Designing a minibinder for a BP74 N-terminal domain-containing protein

The target, a BP74 N-terminal domain-containing protein from Pseudomonadota, or possibly one domain of it: MSKEYRGVSERGDFHEALQAAIATAKESLPSSLVGWELVSVRGENGGFIQVNSLEVLIRVTSPEIEASEVAYFEVIDSSNKPFIIMLVEAEKIAHARKVINGTEKSKVHVQGLIVKSAESYNPNWSFHLEPSSIGFFEFAIEVCDAAASLVEEDLDSVGGAFLPGNHWCPWSSKLVREVQE

The starting binder, 69 residues long: REPRLLVDPDGRLLVDPPALGAVFRVVEAKQTSDDFVRVTFEYEGRTMASWAKLRPENRAALDEYRRRQ

The target's site is mostly loops, which present hydrophobic Phe139, Val143, Phe162, Leu163 and Trp171 alongside polar Ser78, Asp145 and Ser172. Helical positions add Ser149, Leu150 and the acidic Glu153 and Asp154. All structures and binding outcomes here are computed, not measured. Each mutant is made from, and compared with, the best design so far, called the working design.

1. Is predicted binding better after Phe36→Trp, or not? It is worse. The binder's Phe36 sits on strand 4, against target Leu150, Asp154 and Phe162. The mutant cannot be placed reliably on the target, but the larger indole ring may not fit that space.

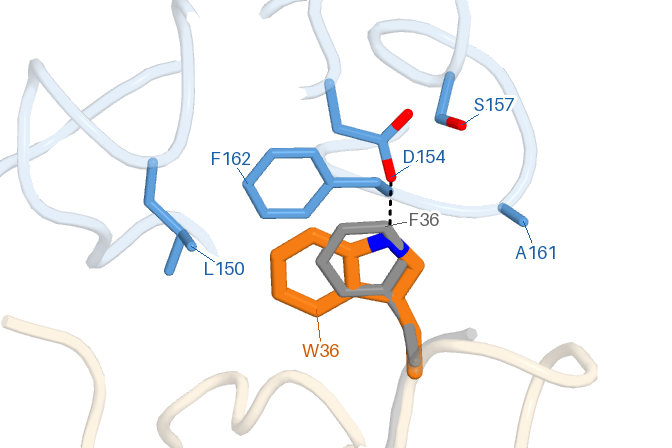
Phe36→Trp near target Leu150, Asp154 and Phe162, with the old side chain gray, the new one orange and target residues blue. Here and below, any dashes link polar atoms that lie close in one sampled model; the description keeps to bonds found in a majority of the models.

2. Suppose someone claims that Arg46→Tyr/Thr47→Tyr/Met48→Leu makes a better binder. Should you agree? No, predicted binding is weaker. On the binder's strand 5, Arg46 and Met48 rest on target Phe139, Met48 also meets Trp171, and Thr47 only grazes Ile141. The mutant's placement is uncertain, and no single mutation can be blamed.

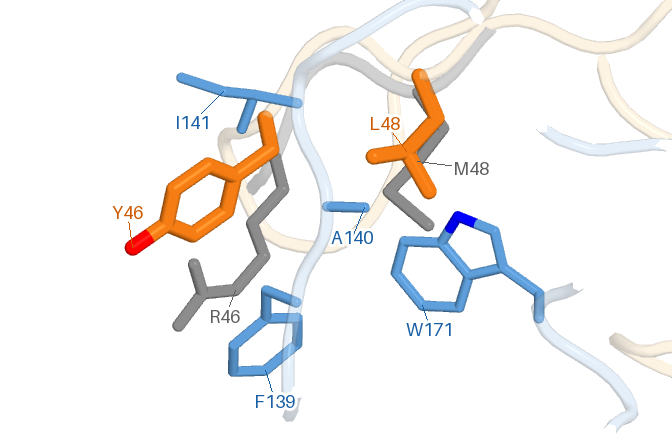
Met48→Leu and Arg46→Tyr near target Phe139, Ile141 and Trp171.

3. Might Phe36→Tyr/Arg55→His be expected to bind more poorly? Yes, far more poorly. The binder's loop residue Arg55 forms a salt bridge with target Glu153, which a shorter, mostly neutral histidine would struggle to keep. Tyrosine also brings a hydroxyl to a largely hydrophobic patch. Either could hurt, though there is no dependable structure to check.

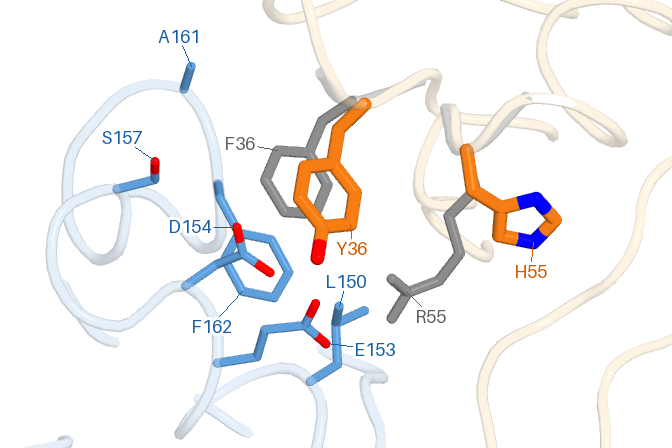
Phe36→Tyr/Arg55→His overlaid on the working design's pose, near target Leu150, Glu153 and Phe162.

4. Do you think Ala19→His/Tyr43→Glu/Trp51→Ile holds the target more firmly? Far less firmly, by prediction, and with no clear binding position. In the working design, Ala19 touches target Trp171 and Ser172, and Tyr43 touches Phe139. The binder's Trp51, on strand 5, lies against Val143, Ala161, Phe162 and Pro164 and hydrogen-bonds to the Val143 backbone. Isoleucine lacks its broad ring and side-chain donor, a plausible cost that cannot be separated from the other mutations.

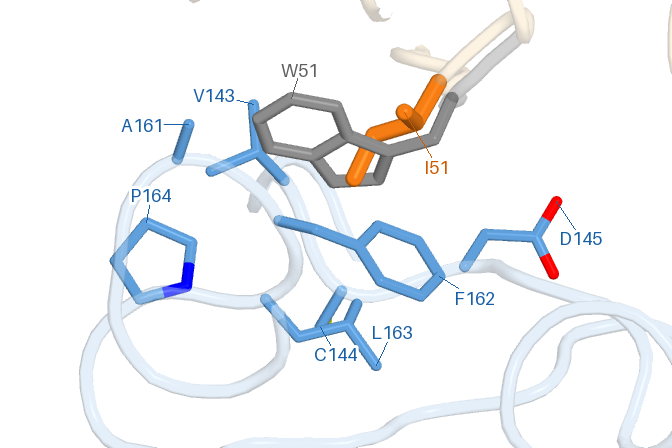
Trp51→Ile near target Val143, Ala161, Phe162 and Pro164.

5. If we skip Arg1→Ser, do we miss a better binder? Yes, it is predicted to bind better, and it becomes the working design. At the binder's N terminus, arginine only brushes target Ser78, Ala147 and Ser149, whereas serine makes a backbone hydrogen bond to Ser78. A smaller residue may let the chain end settle closer.

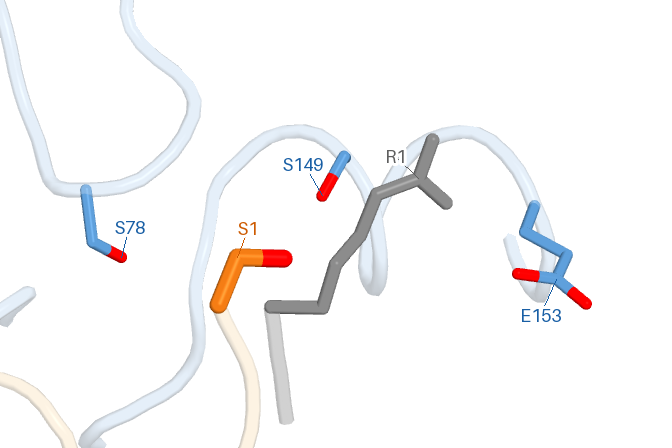
Arg1→Ser near target Ser78, Ser149 and Glu153.

6. Where does Phe36→Met/Arg38→Lys/Phe41→Tyr land relative to the working design? Below it in predicted binding. Along the binder's strand 4, Met36 keeps target Leu150 and Phe162 but loses Asp154, Lys38 still meets Val143, and Tyr41 gives up steady contact with Trp171. Binder Thr32 also loses its hydrogen bond to the target's Ala161 backbone. A new backbone bond between binder Trp51 and target Asp145 apparently does not compensate.

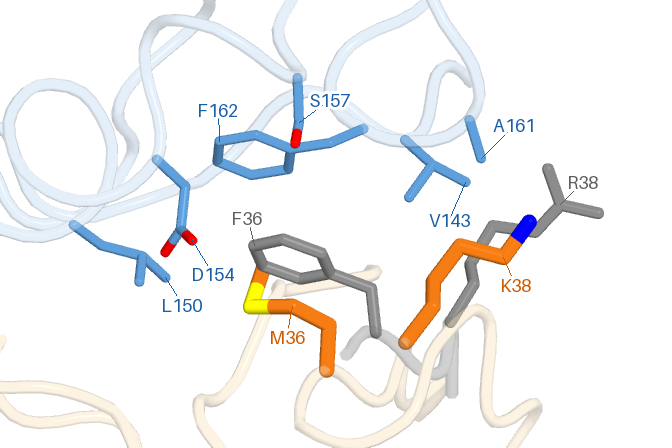
Phe36→Met and Arg38→Lys near target Val143, Leu150, Asp154 and Phe162.

7. Does Ala52→Leu improve binding, or not? It does not; the prediction is worse. Neither residue at this strand 5 position touches the target steadily, so the effect is probably indirect. Binder Trp51 gains a hydrogen bond to the target's Val143 backbone, but Ser1 loses its bond to Ser78, Ala19 parts from Trp171, and Thr32 loses its packing against Ala161.

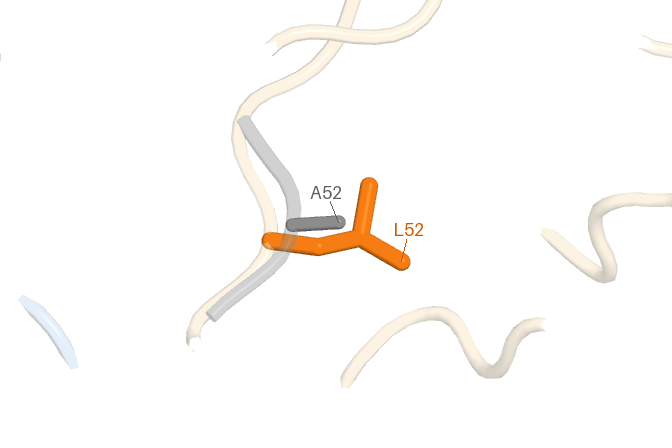
Ala52→Leu, with no target residue close enough to draw.

8. Would you agree that Ala19→His/Arg38→Ile/Arg46→Asn beats the working design? You should: predicted binding is far better, and all three mutations carry forward. Each position keeps its target partners: Trp171 and Ser172 for His19, Val143 for Ile38, and Phe139 for Asn46. Elsewhere, binder Pro18 and Ser50 settle against target Ser78 and Asp145, respectively, while some contacts lapse, including binder Phe41 with Trp171. Isoleucine suits both a strand and a valine neighbor, and shedding flexible arginines beside hydrophobic residues may help, but the credit belongs to the set.

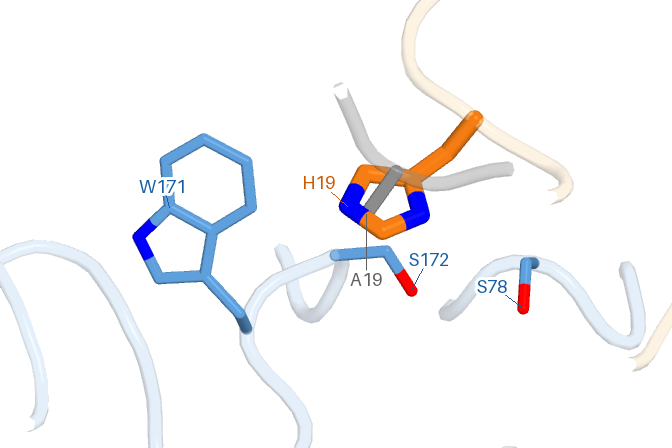
Ala19→His near target Ser78, Trp171 and Ser172.

9. Should we expect poorer binding from His19→Glu? Yes, much poorer, and the modelled complex is unreliable. The binder's loop residue His19 lies against target Trp171 and Ser172. Glutamate offers no ring to pack there and would bring negative charge near target Asp77. Since alanine is tolerated here, charge seems a likelier problem than the missing ring.

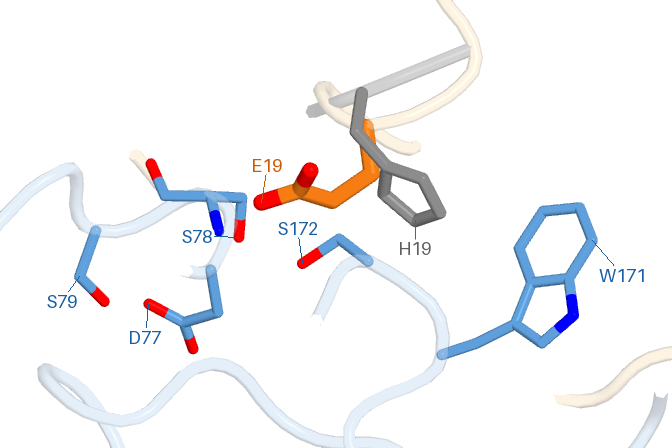
His19→Glu overlaid on the working design's pose, near target Asp77, Trp171 and Ser172.

10. What is your guess: does Ile38→Pro leave the target more firmly bound? No, the computed binding is far weaker. Proline loses the contact with target Val143 and merely skims Ala161. Binder Thr32 loses its hydrogen bond, and Trp51 comes away from target Cys144 and Ala161. With no backbone NH, proline probably distorts strand 4 and its neighbors.

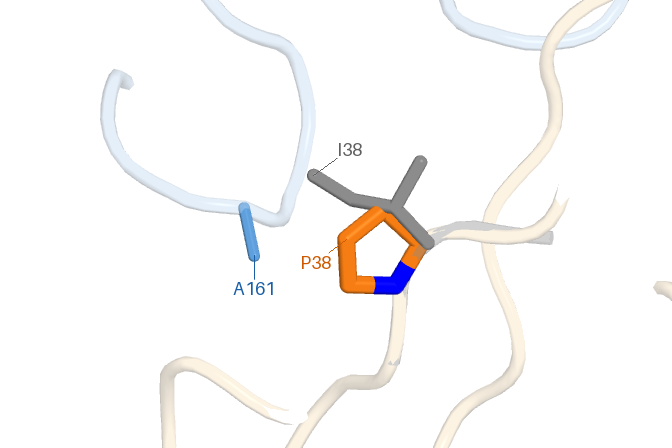
Ile38→Pro near target Ala161, with the earlier binder overlaid on the mutant's pose.

11. Would dropping Tyr43→Phe/Trp51→Tyr mean missing a better binder? Yes, predicted binding improves, and this becomes the working design. Binder Tyr43 by now touches target Trp171, while Phe43 has no lasting partner. Binder Tyr51 keeps target Val143, Phe162 and Leu163 and the backbone pairing with Asp145, but hydrogen-bonds to the backbone of Leu163 instead of Val143. It gives up Cys144, Ala161 and Pro164, so a better-placed bond may outweigh broader coverage, though neither mutation is tested alone.

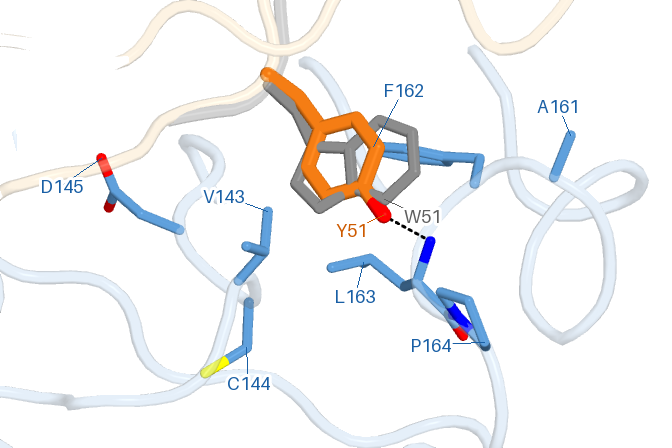
Trp51→Tyr near target Val143, Asp145, Phe162 and Leu163.

12. Where does Glu2→His/His19→Tyr stand against the working design? Far below it, by prediction. Locally it looks attractive: binder His2 removes a negative charge near target Glu153 and touches Leu150, while Tyr19 meets Ser78, Trp171 and Ser172 and hydrogen-bonds to Asp145. However, binder Pro18 leaves Ser78, and Lys53 loses its salt bridge to Glu153. These losses may matter, but the contacts do not explain so large a fall.

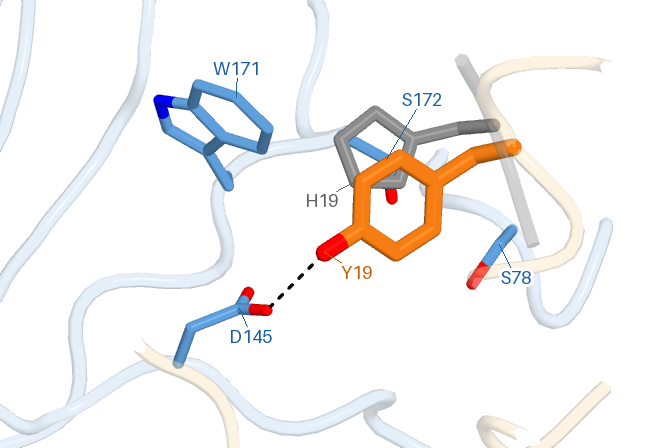
His19→Tyr near target Ser78, Asp145, Trp171 and Ser172.

13. Is binding better after Ser1→Ala, or not? It is predicted to be about the same, so serine stays. Binder Ser1 now hydrogen-bonds to target Ser149, whereas alanine rests against Ser78. This suggests that the earlier gain owes more to removing arginine than to adding a hydroxyl.

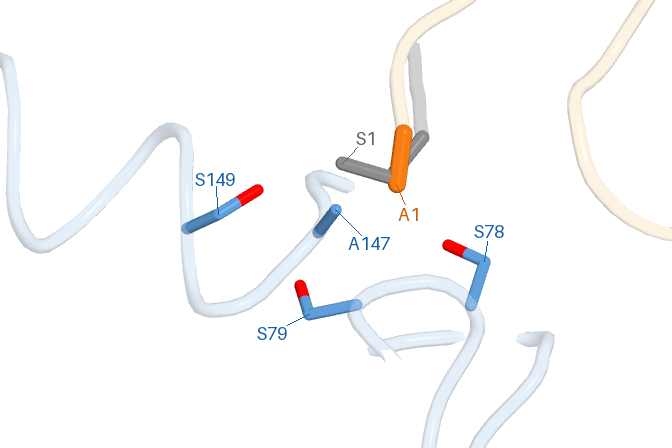
Ser1→Ala near target Ser78, Ala147 and Ser149.

14. Do you accept the claim that Thr32→Tyr gives a better binder? Reject it; predicted binding is far worse. Thr32, on the binder's strand 3, hydrogen-bonds to the target's Ala161 backbone, while tyrosine finds no stable contact. Binder Tyr51 picks up a bond to that backbone, but Ser1 loses target Ser149, and Lys53 loses its Glu153 salt bridge and its packing on Asp154. The bulky ring may shift how the binder sits.

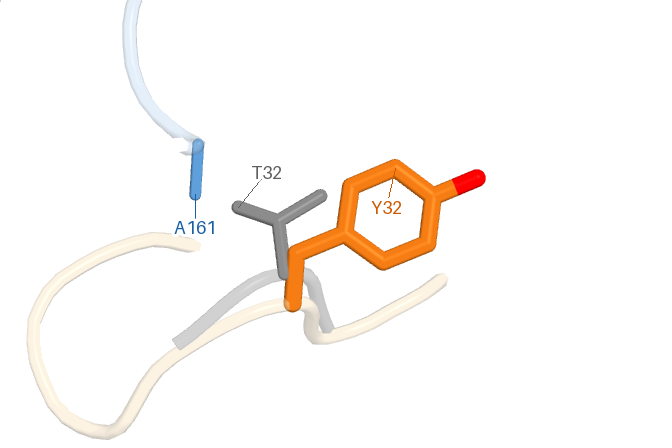
Thr32→Tyr near target Ala161.

15. Might Phe36→Leu/Ile38→Val/Asn46→Ser bind more poorly? Yes, far poorer binding is expected. Each mutation shrinks a binder side chain that covers hydrophobic target surface: Leu150 and Phe162 at position 36, Val143 at 38, and Phe139 at 46. Looser packing is a reasonable guess, although the mutant yields no trustworthy bound structure.

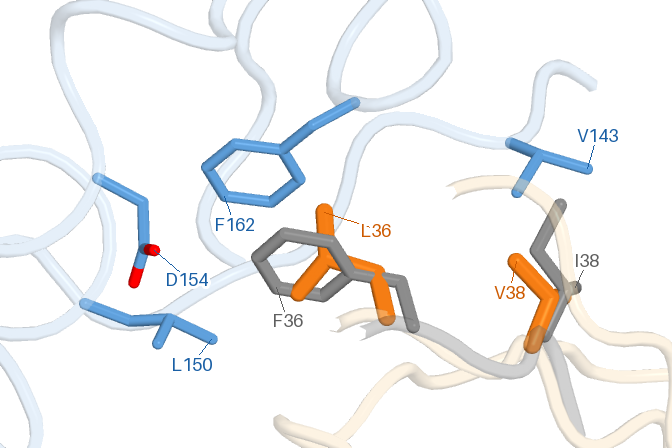
Phe36→Leu and Ile38→Val overlaid on the working design's pose, near target Val143, Leu150 and Phe162.

The best design overall is mutant 11, which carries Arg1→Ser/Ala19→His/Arg38→Ile/Tyr43→Phe/Arg46→Asn/Trp51→Tyr. Its interface is modelled with confidence, and it is predicted to bind far better than the start.

Its sequence: SEPRLLVDPDGRLLVDPPHLGAVFRVVEAKQTSDDFVIVTFEFEGNTMASYAKLRPENRAALDEYRRRQ

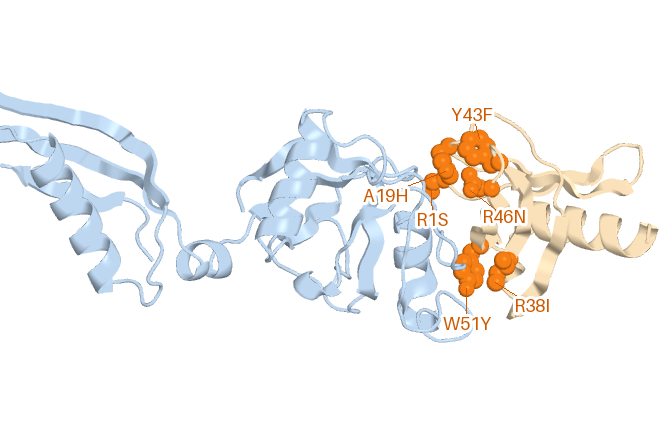
The final complex, with the target pale blue, the binder pale orange and side chains that differ from the start as orange spheres.

The predictions favor a binder whose strands cover the target's hydrophobic residues and hydrogen-bond to its exposed backbone. Binder Phe36 fits against target Leu150 and Phe162, Ile38 and Ala49 against Val143, and Met48 against Trp171. Position 51 suits an aromatic hydrogen-bond donor, with tyrosine favored in combination with Phe43. Small polar Thr32 and Ser50 bond to the target's Ala161 backbone and Asp145, while positive Lys53 and Arg55 meet the acidic Glu153 and Asp154 patch. A small residue at position 1 is also favored, as are His19 and Asn46 together with Ile38.

The predictions disfavor glutamate at binder position 19, proline at 38, and added bulk at 32 or 52. Every mutant that replaces Phe36 fares worse, though only tryptophan is tested alone. Extra local contacts do not ensure better predicted binding, so check what each mutation costs across the rest of the interface.